Target, the two-component-system connector protein YcgZ from Erwiniaceae: MRNNTAGNPEAVNSSVTRLIMTSTPTQQETLGEIVVEILSAGKTLNRKSLCMSLLARADRASSAEVEQHYQKLIGLLLR

Starting antibody Fv, with heavy (HC) and light (LC) chains each numbered sequentially: VH: EVQLVQSGAEVKKPGSSVKVSCKASGYTFTDYYMHWVRQAPGQGLEWIGYIRIYDGITKYAQKFQGRVTLTSDKSTSTAYMELSSLRSEDTAVYYCARQLSLLSGMDVWGQGTTVTVSS VL: DIQMTQSPSSLSASVGDRVTITCRASEHILFLLSWYQQKPGKVPKLLIYNADNLEEGVPSRFSGSGSGTDFTLTISSLQPEDVATYYCQHSVLFSITFGQGTRLEIK

The two are predicted to dock like this:
């Protein structure tokens, strides 16, 4: 939930941005990051490379909720 | 040399608990997942769960959820599996096995710990 | 849960034969499959991970192939020391399941 802190608009905006960026991202945000990462590395973009990137991120997931986020994305590749 | 050395055989009564240890040596313990897999006499391999040593996140097979607890002690490089409410069908050899990442397999296995559950 | 069915359940073959063992997943698992060898009285040993990657130290006569639901372990020229039970294992994130095993013997 976003909160405004009275008295410092710049600090409030920066704090809200950080909270949003540290929460579990949307599926679109994660897939977009991975696509850019793969293409920028000159690698082939396909189900396998997407799956490998998702698994590497799941290895580093900080919580069960974040791990489940990556699991759901891998589930989309199985369809 | 990379080794996983497990605690010795256990004989238990139904309804009790068992705690098996798995001591790792020869590698960076915190870089790996530790899996537990069992094999009942004459049967195949059955996955129980894993623990990510770095931060202790666990995942359990649904069959064992509520009865198994996986833990580790980083200071002694030792992983533990505790299985409660033992039944005769829990009689098996219990293995620990390490895994570097979700992109790899279980490459080093412990020698196994025989747990016998009988009245 | 995703079930893994191995075929055949057991087989006998002669030294030098090409042997194939199959593993079929009940649902699509991409390439997320590993093969293990368990010799009599021994602990399991990883042979292949991610369908077709040969584990370090495993003889090159072993190979894996497949993706999706159908996977194959091949031994190009069977050796006496290959007597074992072979297990496939999927690692789709919600569960890990082993196949029931394929017992391989020498004629």
């Amino acid at each position: 939930m976003r909160n405004n802190t009275a008295g410092n608009p710049e600090a409030v905006n920066s704090s809200v941005t950080r909270l949003i960026m540290t929460s579990t991202p949307t599926q679109q945000e994660t897939l977009g990051e991975i696509v850019v990462e793969i293409l920028s590395a000159g690698k082939t973009l396909n189900r396998k490379s997407l799956c490998m990137s998702l698994l590497a991120r799941a290895d580093r997931a900080s919580s069960a909720e974040v791990e489940q986020h990556y699991q759901k994305l891998i589930g989309l590749l199985l369809r | 040399e990379v080794q996983l050395v497990q605690s010795g055989a256990e004989v238990k009564k139904p309804g009790s608990s068992v705690k098996v240890s798995c001591k790792a040596s020869g590698y960076t313990f915190t870089d790996y997942y530790m899996h537990w897999v069992r094999q009942a006499p004459g049967q195949g391999l059955e996955w129980i769960g894993y623990i990510r040593i770095y931060d202790g996140i666990t995942k359990y097979a649904q069959k064992f959820q509520g009865r198994v607890t996986l833990t580790s002690d980083k200071s002694t490089s030792t992983a533990y599996m505790e299985l409660s409410s033992l039944r005769s069908e829990d009689t098996a050899v219990y293995y620990c096995a390490r895994q570097l990442s979700l992109l790899s397999g279980m490459d080093v296995w412990g020698q196994g710990t025989t747990v016998t559950v009988s009245s | 849960d995703i079930q893994m069915t191995q075929s055949p359940s057991s087989l006998s073959a002669s030294v030098g034969d090409r042997v194939t063992i199959t593993c079929r997943a009940s649902e699509h698992i991409l390439f997320l499959l590993s093969w293990y060898q368990q010799k009599p009285g021994k602990v399991p040993k990883l042979l292949i991970y991610n369908a077709d990657n040969l584990e370090e130290g495993v003889p090159s006569r072993f190979s894996g192939s497949g993706s999706g639901t159908d996977f194959t372990l091949t031994i190009s020229s069977l050796q006496p020391e290959d007597v074992a039970t072979y297990y496939c294992q999927h690692s789709v994130l919600f569960s890990i399941t082993f196949g029931q095993g394929t017992r391989l013997e020498i004629k």

Every structure and effect reported here came from computational prediction rather than measurement.

Given HC Y33F/LC L93F, the variant was expected to fall far short of the parent sequence in binding. Removing the hydroxyl of HC Y33 eliminated its hydrogen bond to target D59. LC L93 had rested against target Q71 and I74; phenylalanine exchanged I74 for G75 and L78 and made a backbone hydrogen bond to Q71. The new contacts apparently did not compensate for those lost.

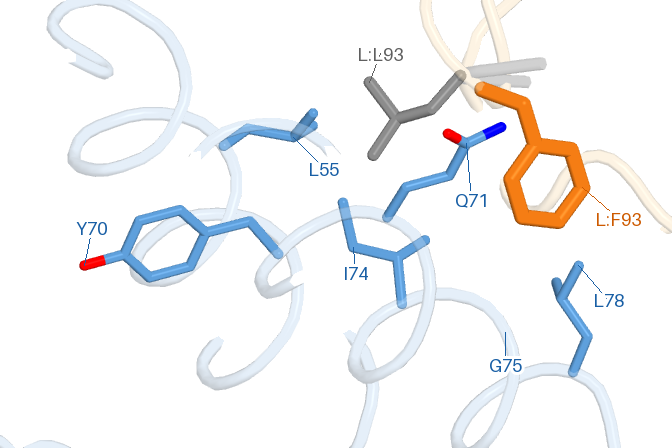
LC L93F is shown near target Q71, I74, G75 and L78, with the old side chain gray, the new one orange and target residues blue. Dashes in these pictures mark polar contacts in a single prediction; the discussion ignores those that don't recur across predictions.

The complex with the HC R52I/LC L93W variant was predicted to be much less tight than that of the parent sequence. HC R52 had donated hydrogen bonds to the target backbone at A58, D59 and A61, whereas isoleucine, lacking a side-chain donor, lay against target R60. Tryptophan extended the LC contact to target G75 and L78, and backbone hydrogen bonds to target R60 appeared, but HC Y50 lost its bond to target E67.

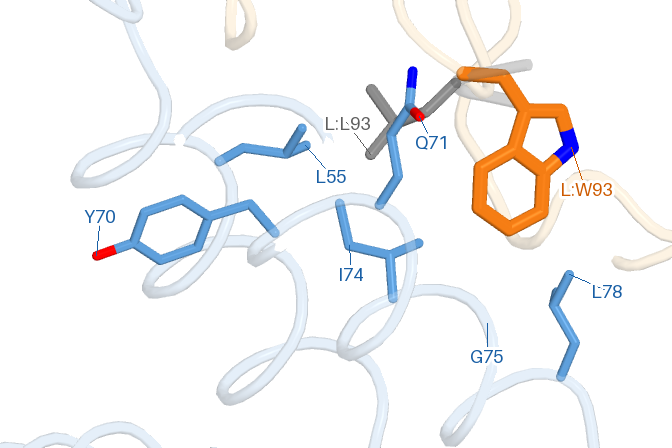
LC L93W is shown with target Q71, I74, G75 and L78.

With HC L103I/LC I29D, predicted binding deteriorated sharply relative to the parent sequence. HC L103 had covered target M52 and L55, while LC I29 only grazed target L78. The variant could not be placed reliably on the target, so no new contacts explained the decline.

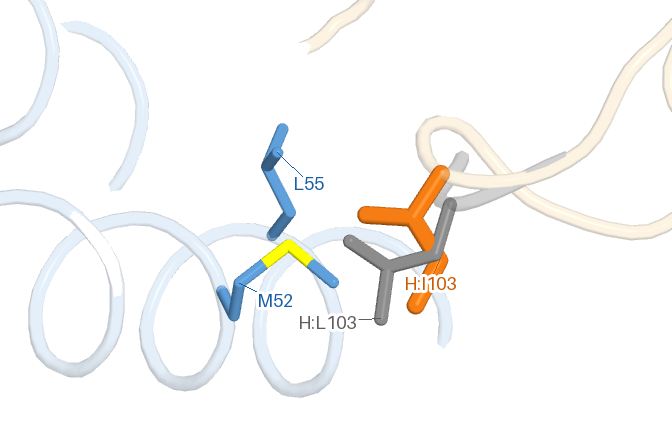
HC L103I is shown beside target M52 and L55.

Modelling placed HC L103F/LC F31Y far below the parent sequence. Both original residues had touched target M52, with LC F31 also meeting target K48 and C51. Two larger side chains may have crowded this patch, but the variant's position was too uncertain to confirm it.

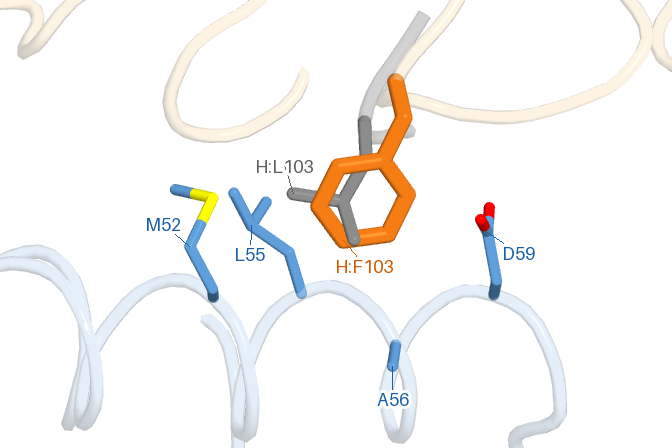
HC L103F is shown with target M52, L55, A56 and D59.

For the LC L30V/F31Y variant, binding was predicted to weaken greatly. LC L30 had spanned target R47, C51 and L78, and the shorter valine kept only L78. LC Y31 retained target K48 and M52 but likewise lost C51, suggesting that nonpolar cover over this cysteine mattered.

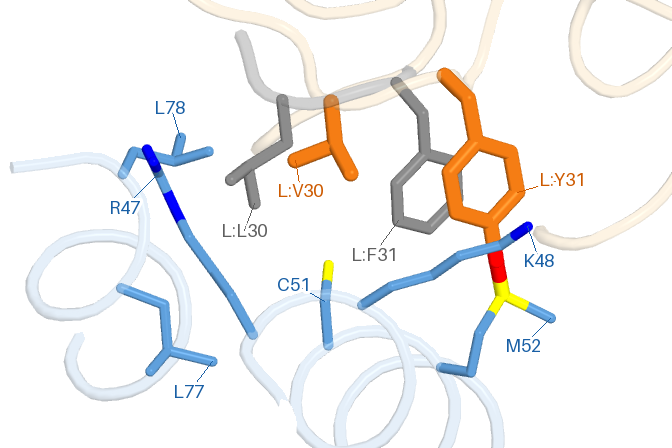
LC L30V/F31Y is shown around target R47, K48, C51, M52 and L78.

Given HC Y33F/L102P, the variant was expected to bind far more weakly than the parent sequence. HC L102 had lain against target L55, A58 and D59, and its backbone, like the HC Y33 side chain, had hydrogen-bonded to that aspartate. Proline lacks an amide hydrogen and phenylalanine a hydroxyl, so both bonds may have been forfeited, although no dependable arrangement of the complex emerged.

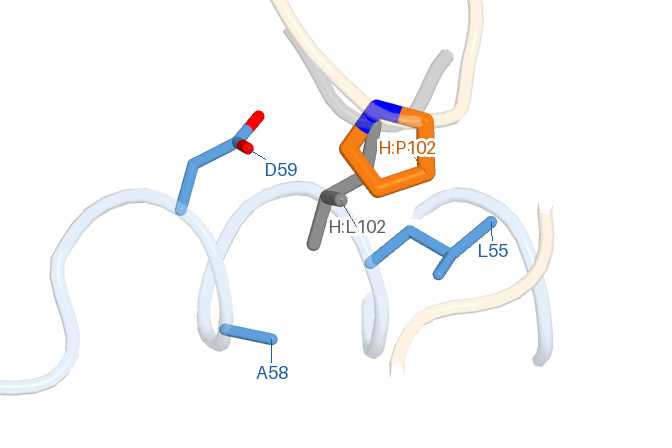
HC L102P is shown near target L55, A58 and D59, with the variant superimposed on the parent's pose.

The HC R52K/S101K variant formed a tighter predicted complex and became the parent sequence. HC K52 preserved the hydrogen bonds to the target backbone at A58, D59 and A61 and added close contact with D59. Its ammonium group plausibly suited the carbonyls exposed where the target helix gave way to a loop. HC K101, like the serine, only brushed target D59, and neither substitution was tested alone.

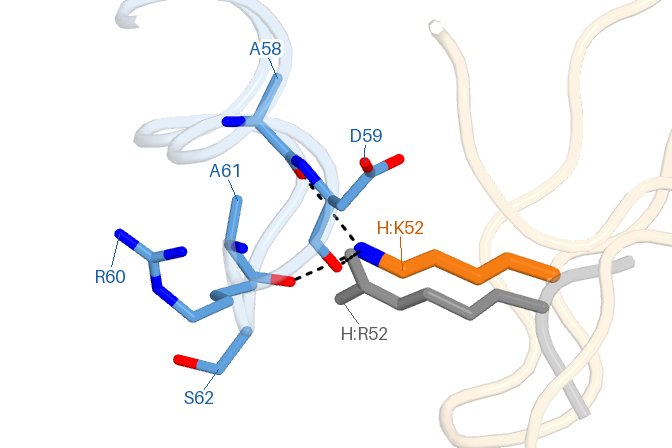
HC R52K is shown with target A58, D59, R60 and A61.

With HC L103I/LC L30I, computed binding deteriorated greatly relative to the new parent sequence. Both isoleucines kept the leucines' partners, and LC I30 added target K48. Elsewhere, LC H28 gained a hydrogen bond to target R47, while LC L93 lost target I74. These contacts did not account for so large a decline.

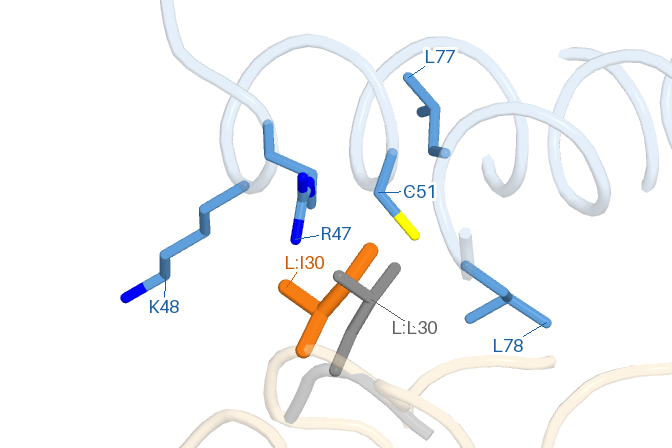
LC L30I is shown among target R47, K48, C51 and L78.

Prediction put HC Y33N/LC L93Q far below the parent sequence. Asparagine preserved the hydrogen bond to target D59, although HC K52 lost its bond to target A61. In this parent, LC L93 touched target Q71, I74 and L78 and made a backbone hydrogen bond to Q71; glutamine retained only L78. A polar amide may have been a poor match for that partly nonpolar helix face.

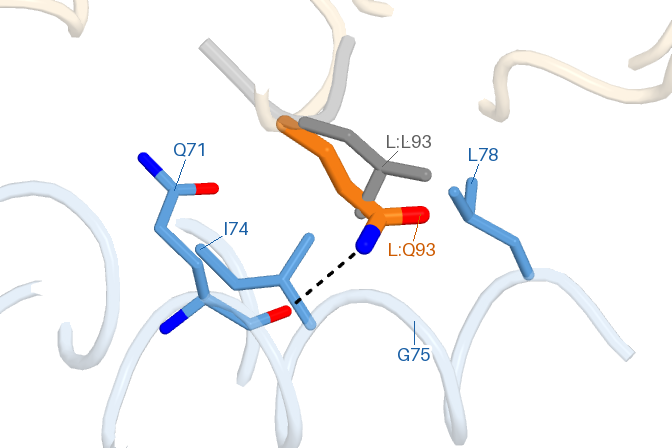
LC L93Q is shown beside target Q71, I74 and L78.

For HC K59G/LC L32V, binding was predicted to weaken. HC K59 made only marginal contact with target Q71 in this parent, and glycine made no lasting contact. Shortening LC L32 to valine left it just skimming target C51 and L55, which leucine had covered, so looser hydrophobic packing was a plausible contributor.

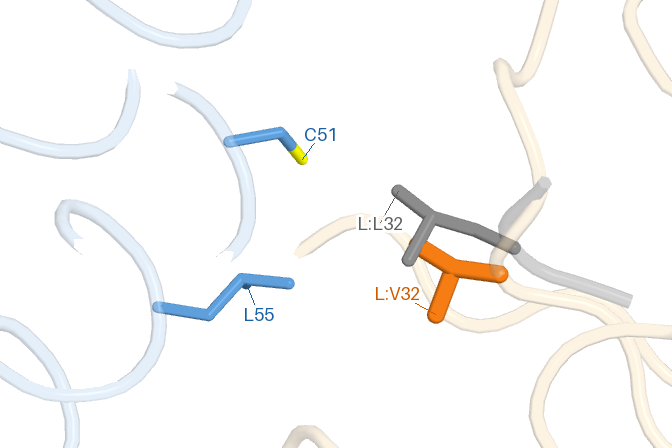
LC L32V is shown next to target C51 and L55.

Given HC I57L/L102R, the variant was expected to surpass the parent sequence in binding, and it was carried forward. HC L57 extended the contact from target S63 to A64 and E67. HC R102 gave up target A58 but kept contact with L55 and the backbone bond to D59, adding salt bridges to D59 and E67. Arginine's aliphatic stem and charged tip seemed suited to a nonpolar patch bordered by acids, though either substitution could have supplied the gain.

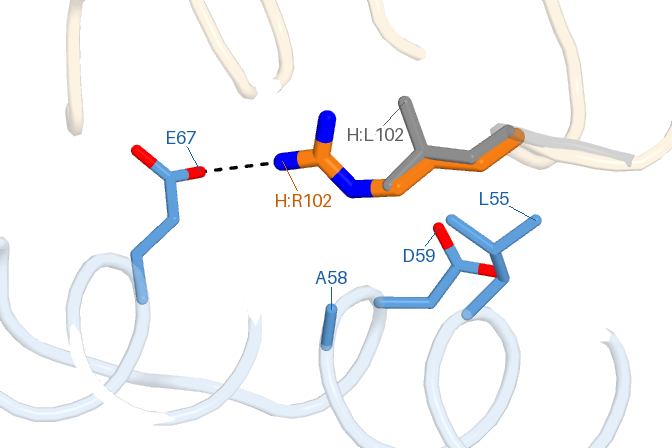
HC L102R is shown with target L55, A58, D59 and E67.

The complex with HC Y33K/K59F was modelled as much weaker than that of the updated parent sequence. HC K33 traded tyrosine's hydrogen bond to target D59 for a salt bridge to target E67, and HC R102 lost its backbone bond to target D59. HC F59 lacked even lysine's faint contacts. Extra charge pairing at target E67 apparently could not replace the bonds around D59.

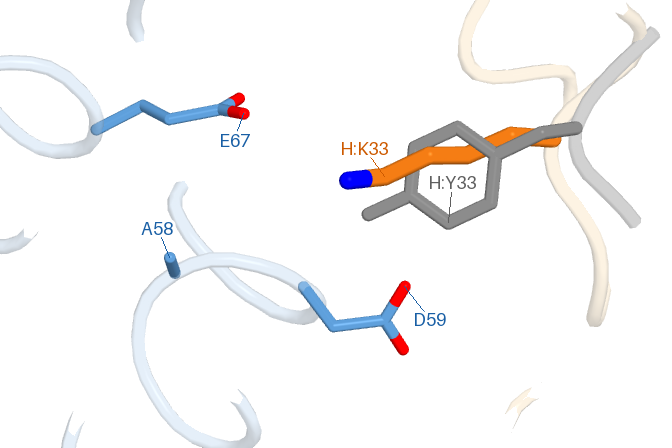
HC Y33K is shown near target A58, D59 and E67.

With HC L57F/LC F94V, predicted binding fell steeply relative to the parent sequence. LC F94 had nestled among target L55, A58, E67, Y70, Q71 and I74, whereas valine scarcely reached Q71 and G75. HC F57 lost target S63, and the hydrogen bonds from HC Y50 and LC L93 disappeared. Removing the LC ring probably left a central space unfilled, although its effect was not isolated.

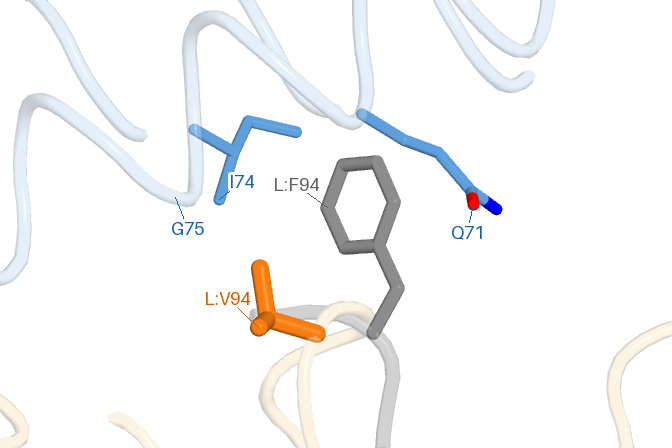
LC F94V is shown near target Q71, I74 and G75, with the parent superimposed on the variant's pose.

Modelling ranked HC Y50P/LC L93D below the parent sequence. Proline abolished the hydrogen bond from HC Y50 to target E67. LC D93 kept the backbone bond to target Q71 but lost leucine's packing against Q71 and L78, as might be expected of a short, charged side chain.

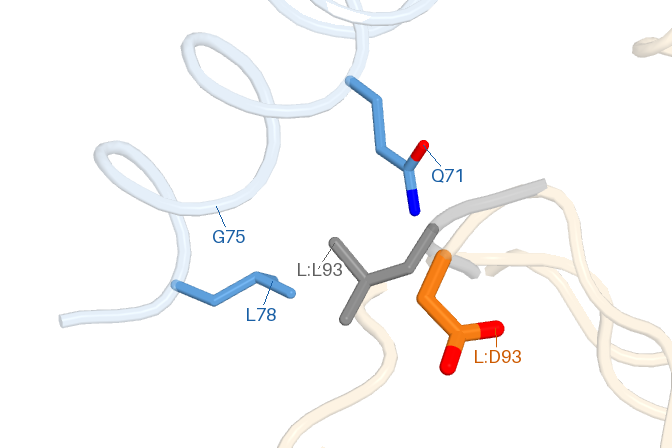
LC L93D is shown with target Q71, G75 and L78.

For the HC Y54R/K59R variant, binding was predicted to improve, and both substitutions were retained. Where HC K59 had only grazed target E67 and Q71, arginine formed a salt bridge to the former and a hydrogen bond to the latter, plausibly through its longer reach and broad guanidinium group. Neither residue at HC position 54 engaged the target steadily, though an indirect contribution remained possible.

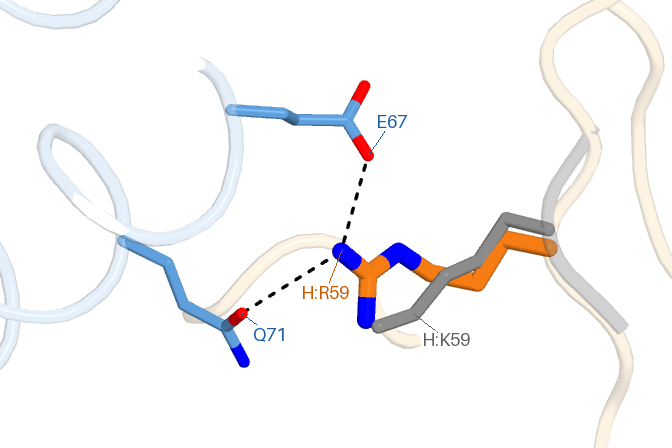
HC K59R is shown beside target E67 and Q71.

The best design, predicted to bind far better than the starting antibody, combined HC R52K/Y54R/I57L/K59R/S101K/L102R with an unchanged LC: VH: EVQLVQSGAEVKKPGSSVKVSCKASGYTFTDYYMHWVRQAPGQGLEWIGYIKIRDGLTRYAQKFQGRVTLTSDKSTSTAYMELSSLRSEDTAVYYCARQLKRLSGMDVWGQGTTVTVSS VL: DIQMTQSPSSLSASVGDRVTITCRASEHILFLLSWYQQKPGKVPKLLIYNADNLEEGVPSRFSGSGSGTDFTLTISSLQPEDVATYYCQHSVLFSITFGQGTRLEIK

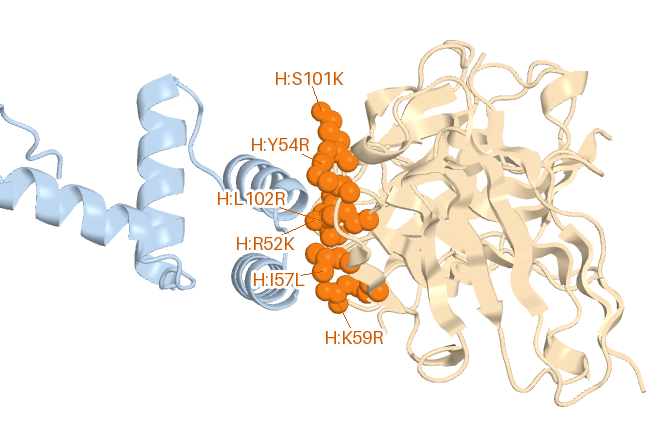
The final complex is shown with the target pale blue, the binder pale orange and the substituted side chains as orange spheres.

Overall, the predictions favored hydrogen-bond donors and well-placed positive charges around target D59 and E67. Tyrosines at HC 33 and 50 bonded to these acids, arginines at HC 59 and 102 supplied salt bridges, and lysine at HC 52 engaged the target backbone, with HC L57 against the adjoining loop. On the target surface formed by C51, M52, L55, I74 and L78, they favored the original hydrophobic residues: leucines at HC 103 and LC 30, 32 and 93, and phenylalanines at LC 31 and 94.

They disfavored replacing HC Y33, removing donors at HC 50, 52 or 102, shrinking LC F94, exchanging the conserved leucines for β-branched residues, and putting aromatic or polar side chains at LC 93. Because substitutions always came in pairs, each preference for a single position remained an inference.